Side-chain replacements in a helical minibinder

The target is a thioesterase domain-containing protein from asterids, possibly shown here as a single domain.

Target sequence: MGAVDKIKPEHNVKDSFSSLVGGVLKVISIERGKISCSLDVKSPILNAYDGMHGGAVAAVAERIAIACVRTIIGKEKDIFLSELSISYLSAAPKKVELVVDGSVIKSGRNVTVVAVDFRLKESGRLAYMTRATFYNMPVSSL

Starting binder sequence: SLEELIEEFNKITDEKQAILEELLRFLEEHENDKGKPEYLEEYRKYAKPLRELDEALAEIMDELAEMVAEEDES

Co-folded model of the target and the binder:
């Protein structure tokens, strides 16, 4: 039983992960179409095997991807996450620092794709590879 | 400034992490007390400020993204 199960006495587990990941991210840099963050793999986002929880990976990727899109698409347009894919390539063990890089890899009129890659800071090894696809919707699409 | 907003974001992250560590310690120490009224009351004392800090982090991230989007590329 992981830390997430203990946090949710009759509450939604997904809300718990969204709440947890905000406490482990620090911004390194941000520019148009790119954001770089650091993330410490520790207590609130650990799974039962003392590695980063897969739900936390998804939550971080979505948060960073939204920020990436907003550096190039203003508030005048709605954006909607239509797909998030995640490849869990290797474990990120407890006490490891990750660098999480979000970058816009395709920006079309109606579709924006963001890559969010998680790498161990020390070795550069890619642990998780993610892609988020957003639709860029005008305020009125009817 | 962008640098000041990044520093504020990272400071709030540290504040949230400290509360999360205390919450997790509470959960481990009271694993057998689930269902008691005082367990839920104590849990909520951590959950409320954590939610407020999450909202602040989201707002600052939006501000960072807006500031960068408005920069002149020329």
């Amino acid at each position: 039983m992981g830390a997430v199960d203990k946090i949710k006495p009759e509450h939604n587990v997904k809300d718990s992960f969204s709440s947890l990941v905000g406490g482990v991210l620090k911004v390194i840099s941000i520019e148009r179409g790119k954001i770089s963050c650091s993330l410490d793999v520790k207590s609130p986002i650990l799974n039962a095997y003392d590695g980063m929880h897969g739900g936390a990976v998804a939550a971080v990727a979505e948060r960073i991807a939204i920020a990436c899109v907003r550096t190039i698409i203003g508030k005048e347009k709605d954006i909607f996450l239509s797909e998030l894919s995640i490849s869990y390539l290797s474990a990120a063990p407890k006490k490891v620092e990750l660098v999480v890089d979000g970058s816009v890899i395709k920006s079309g009129r109606n579709v924006t794709v963001v890559a969010v890659d998680f790498r161990l800071k020390e070795s550069g090894r890619l642990a998780y590879m993610t892609r988020a696809t957003f639709y860029n919707m005008p305020v009125s699409s009817l | 400034s962008l640098e000041e907003l990044i520093e504020e974001f990272n400071k709030i992250t540290d504040e949230k992490q400290a509360i999360l560590e205390e919450l997790l310690r509470f959960l481990e120490e009271h694993e057998n007390d689930k269902g008691k009224p005082e367990y839920l009351e104590e849990y909520r004392k951590y959950a409320k400020p954590l939610r407020e800090l999450d909202e602040a982090l989201a707002e600052i991230m939006d501000e960072l993204a807006e500031m960068v989007a408005e920069e002149d590329e020329s």

All structures are computed rather than measured, so every effect on binding is a prediction.

1. The mutant F9->K/T13->L/Q17->Y ranks far lower than the starting design, which serves as the baseline. In the binder's first helix, F9 rests on target V27, T13 hydrogen-bonds to the backbone of target L25, and Q17 lies against target K42. The mutant cannot be placed reliably. Charging a hydrophobic contact or removing the threonine hydroxyl could be responsible, but the effects cannot be separated.

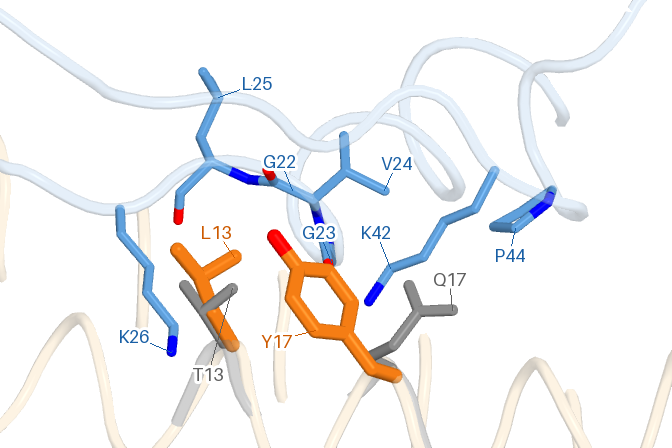
Q17->Y and T13->L are overlaid on the baseline pose near target G23, L25 and K42, with old side chains gray, new ones orange and target residues blue. Throughout, dashed lines are the polar contacts of just the one model drawn; the discussion ignores those that don't recur across predictions.

2. With N10->T, predicted affinity is much lower. Binder N10 lies against K26 in a target strand and hydrogen-bonds to the backbone of V27. Threonine is polar too, yet yields no dependable pose, suggesting that the asparagine amide's reach and geometry matter.

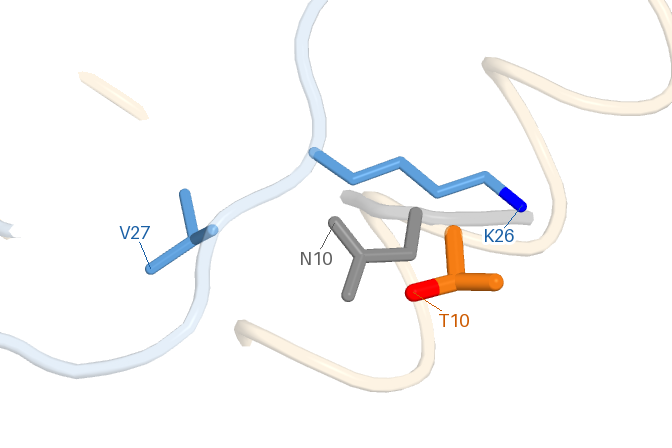
N10->T is overlaid on the baseline pose beside target K26 and V27.

3. Y43->L/D54->S/M61->V greatly weakens the modelled interaction. In the binder's second helix, Y43 hydrogen-bonds to the backbone of target I7, D54 hydrogen-bonds to target S19, and M61 contacts target I35 and A67. The pose shifts, L43 and S54 find no lasting partners, and V61 meets target R63 instead. The shorter side chains may simply fall short of the old sites.

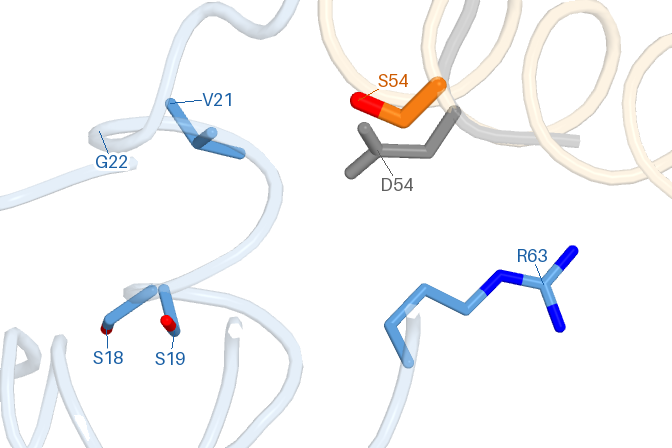
D54->S is shown with target S19, G22 and R63.

4. D14->P/L27->K/E28->W ranks lower. Binder D14 forms a salt bridge with target K26, which proline only grazes. Binder L27 leans on target K6 and I7, whereas neither K27 nor W28 holds a contact. Binder L24 also leaves target A3 and I7, so lost charge pairing and looser packing may both contribute.

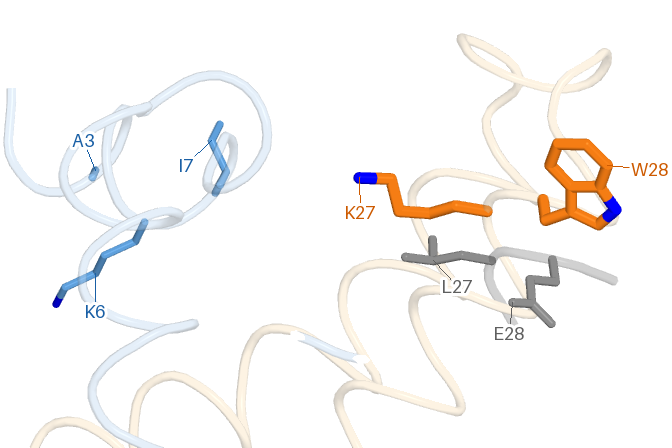
L27->K and E28->W appear with target A3, K6 and I7.

5. Predicted affinity falls sharply for L64->I/V68->Y/A69->L. Near the binder's C-terminus, L64 touches target I30, V68 sits among target I30, E31, R32 and T71, and A69 contacts target R32 and T71. No reliable pose emerges. Tyrosine may be too large for the valine site, although this combination cannot establish that.

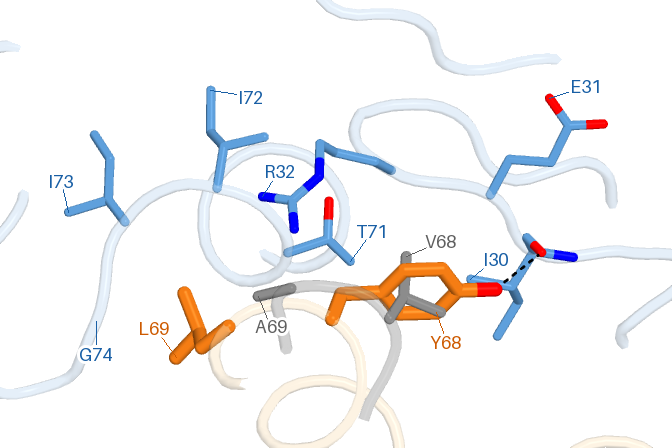
V68->Y and A69->L are shown with target I30, R32, T71 and I72.

6. N10->V ranks far below the baseline and has no trustworthy pose. Valine cannot offer a side-chain hydrogen bond to the backbone of target V27. Since threonine fares similarly, a short, branched residue seems a poor substitute for this amide, with or without a hydroxyl.

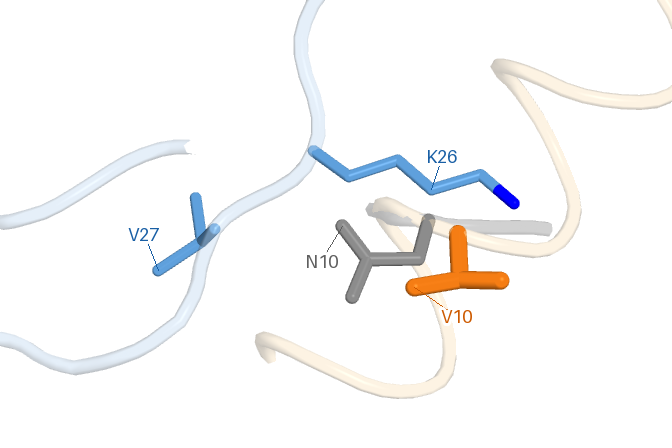
N10->V is overlaid on the baseline pose next to target K26 and V27.

7. The modelled interaction gets much weaker with T13->Y/L27->Y/K34->R. Binder T13 fits against target G23 through K26, L27 meets target K6 and I7, and the loop residue K34 has no regular partner. The mutant's placement is uncertain. Crowding by the aromatic rings is plausible, particularly at the close-fitting position 13.

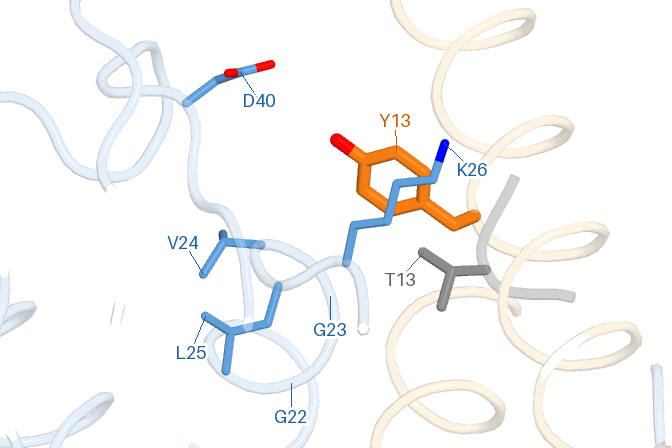
T13->Y is shown with target G23, V24, L25 and K26.

8. L20->M/E28->Y/L57->P ranks about level with the baseline, which is retained. Binder M20 keeps the contact with target P44 but loses target L20, P57 still touches target G22, and Y28 stays unengaged. As the pose shifts, binder L24 leaves target A3 and I7, while binder E21 pairs with target K42. Such gains may offset the losses, though tolerance of a helical proline is surprising.

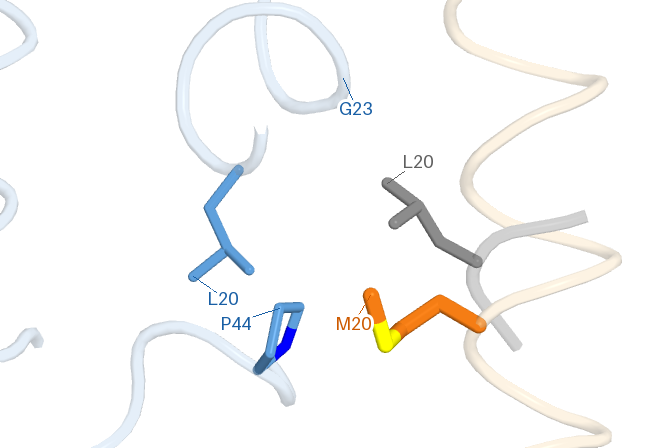
L20->M in the binder appears with target L20, G23 and P44.

9. V68->P gives much lower predicted affinity. The valine's packing against target I30, E31, R32 and T71 gives way to an unreliable pose. Proline lacks a backbone NH and may distort the end of the helix. Together with the tyrosine-containing mutant, this suggests a site sensitive to shape.

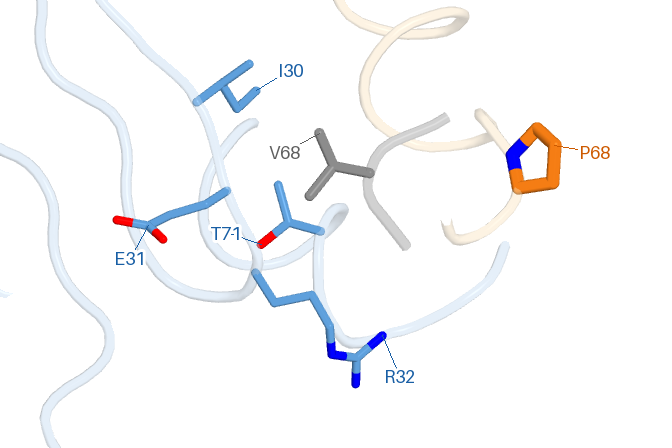
V68->P is overlaid on the baseline pose among target I30, E31, R32 and T71.

10. The mutant L2->F/N10->F/Q17->D ranks far lower. It docks differently: binder F2 trades target I30 for P44, I45, H53 and A56, while F10 trades target K26 and V27 for G55 and A58. Binder D17 leaves target K42 and only brushes L81. Losing the N10 amide may again undo the original arrangement, though the other replacements could contribute.

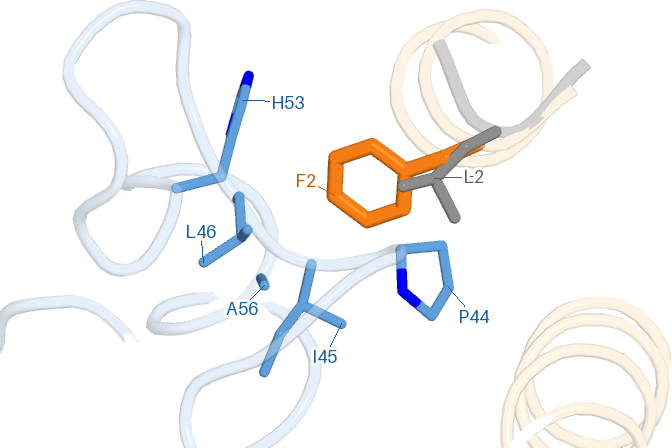
L2->F is shown near target P44, I45, H53 and A56, with the old binder overlaid on the new pose.

11. For L27->A/L64->T/E73->Q, the modelled interaction is much weaker. Binder A27 no longer reaches target K6 and I7, Q73 loses target R32, and T64 still meets target I30 but with a more polar surface. Binder T13 also loses packing on target V24 and L25. New first-helix contacts with target P44 and I45 apparently do not compensate.

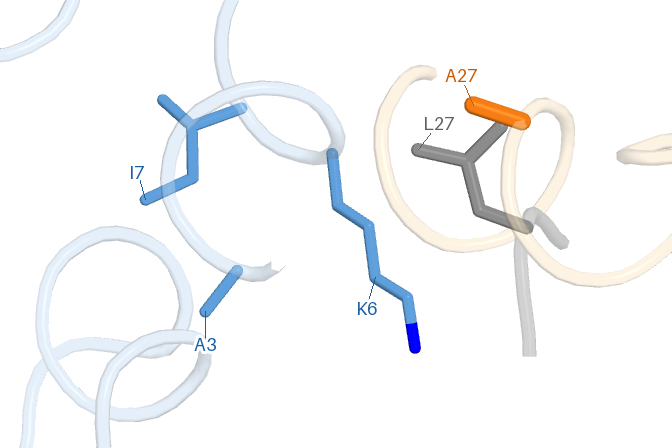
L27->A is shown beside target A3, K6 and I7.

12. D14->W/K16->H/L40->V lowers predicted affinity greatly. In the baseline, binder D14 pairs with target K26, K16 extends across target G22 and G23 and hydrogen-bonds to the backbone of S19, and L40 makes no persistent contact. The mutant lacks a credible pose, perhaps because tryptophan removes the negative charge and histidine lacks lysine's reach.

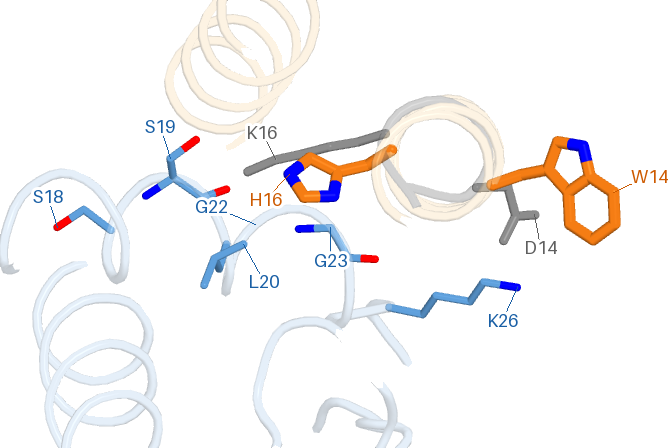
K16->H and D14->W are overlaid on the baseline pose near target S19, G22, G23 and K26.

13. L40->A leaves the ranking essentially unchanged, and the baseline stays. Neither side chain engages the target steadily, although the distant salt bridge from binder E66 to target K75 disappears. This tolerance suggests that the previous mutant's drop comes mainly from position 14 or 16.

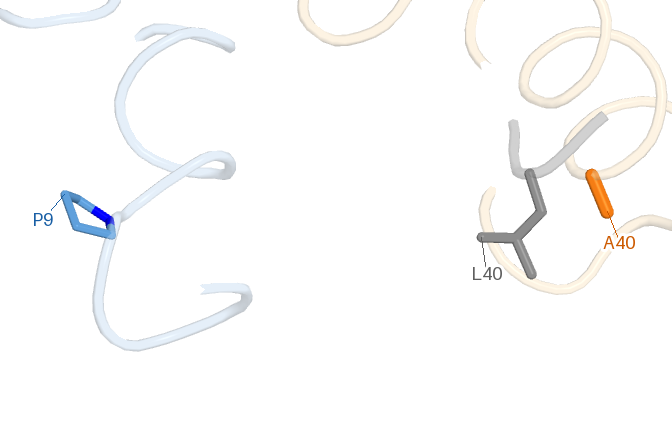
L40->A appears with target P9.

14. A69->L ranks higher and becomes the baseline. Binder A69 touches target T71 and hydrogen-bonds through its backbone to target R32. Leucine gives up that bond but covers both T71 and I72 on the target helix, and binder D62 gains a salt bridge with target K75. The added hydrophobic contact probably helps. The drop in mutant 5 therefore more likely involves position 64 or 68.

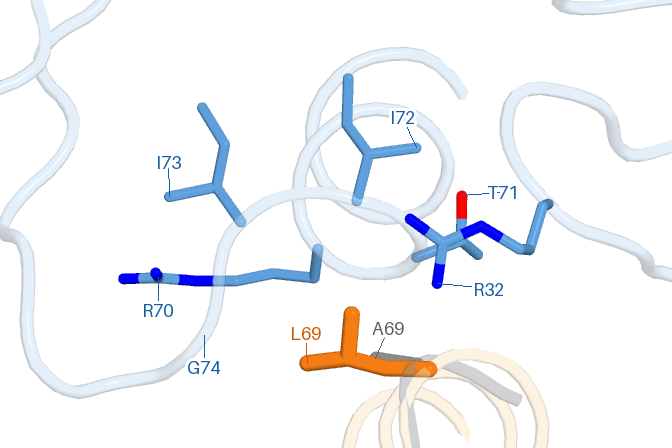
A69->L is shown with target R32, T71 and I72.

15. Predicted affinity is lower with M61->L than in the new baseline. The pose shifts, and leucine keeps target A67 but exchanges I35 for R63. Valine at this position also misses I35, suggesting that the long, unbranched methionine reaches a hydrophobic spot that these branched residues cannot.

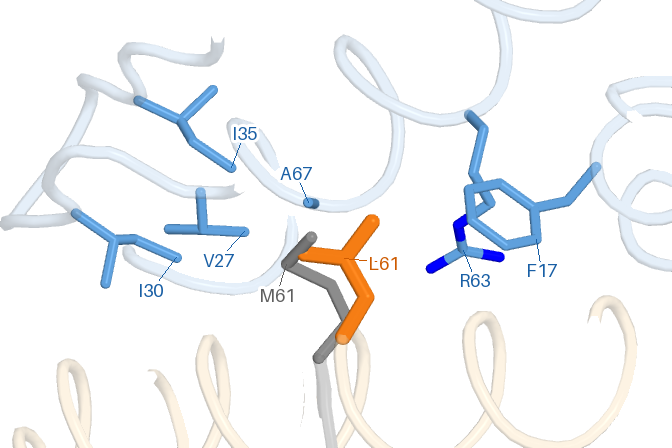
M61->L is shown with target I35, R63 and A67.

16. L24->Q/E28->K/L64->E makes the modelled interaction far weaker. Binder L24 lies against target S43 and P44, whereas glutamine keeps only a hydrogen bond to S43. Binder K28 has no stable partner, and E64 places a charge against target I30. Making these hydrophobic contacts polar is the likely cost.

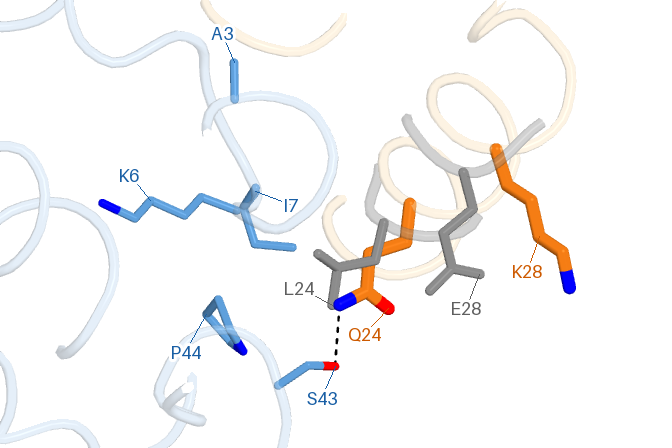
L24->Q and E28->K appear with target K6, I7, S43 and P44.

17. Q17->E/L50->D/D62->E ranks higher and is carried forward. Binder E17 adds a salt bridge to its contact with target K42 and also touches G23. Binder D50 exchanges leucine's packing on target L20 for a hydrogen bond to S19, while E62 preserves the pairing with target K75. Binder K16 also gains a hydrogen bond to target S19. Better polar complementarity is a reasonable explanation, but no single replacement can be credited.

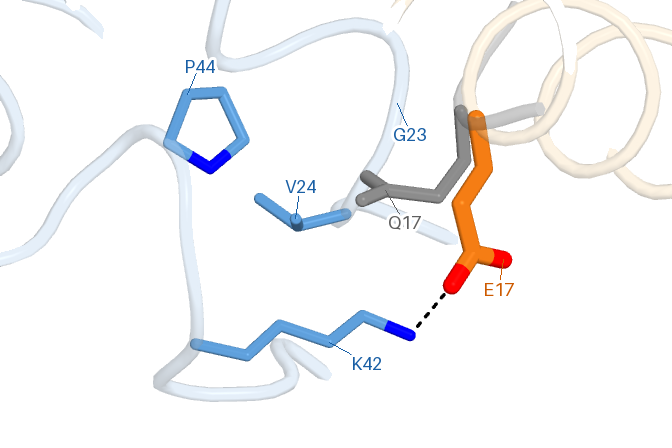
Q17->E is shown with target G23, V24, K42 and P44.

The best design overall carries Q17->E/L50->D/D62->E/A69->L. It ranks higher than the starting design, and its interface is predicted with confidence.

Final binder sequence: SLEELIEEFNKITDEKEAILEELLRFLEEHENDKGKPEYLEEYRKYAKPDRELDEALAEIMEELAEMVLEEDES

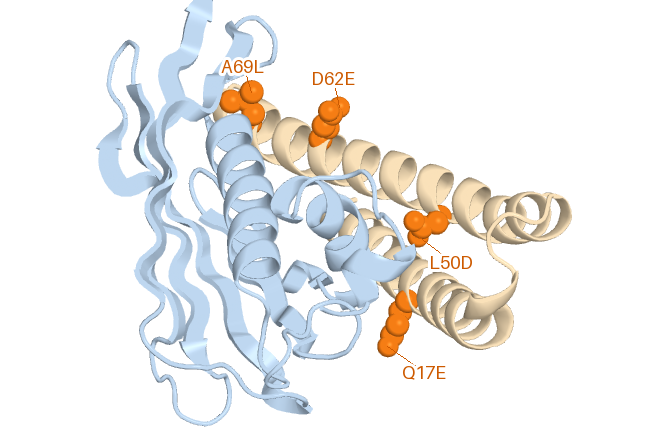
The final complex shows the target in pale blue, the binder in pale orange and side chains that differ from the start as orange spheres.

The predictions favor a binder that combines backbone hydrogen bonds with well-fitted hydrophobic side chains. Single replacements give the clearest evidence: binder position 10 calls for asparagine against the backbone of target V27, 61 for methionine reaching target I35, 68 for valine between target I30 and T71, and 69 for leucine over target T71 and I72.

Combined replacements suggest, less firmly, keeping a compact polar residue at binder position 13 and hydrophobic ones at 9, 24, 27 and 64. They also favor acidic residues at 14, 17 and 62, facing target K26, K42 and K75, and hydrogen-bonding residues at 16, 50 and 54 around target S19. Binder position 40 tolerates alanine. The models argue against short, branched residues at 10, branching at 61, proline at 68 and, more tentatively, aromatic bulk in close-fitting sites or polar groups in place of the contacting leucines at 24, 27 and 64.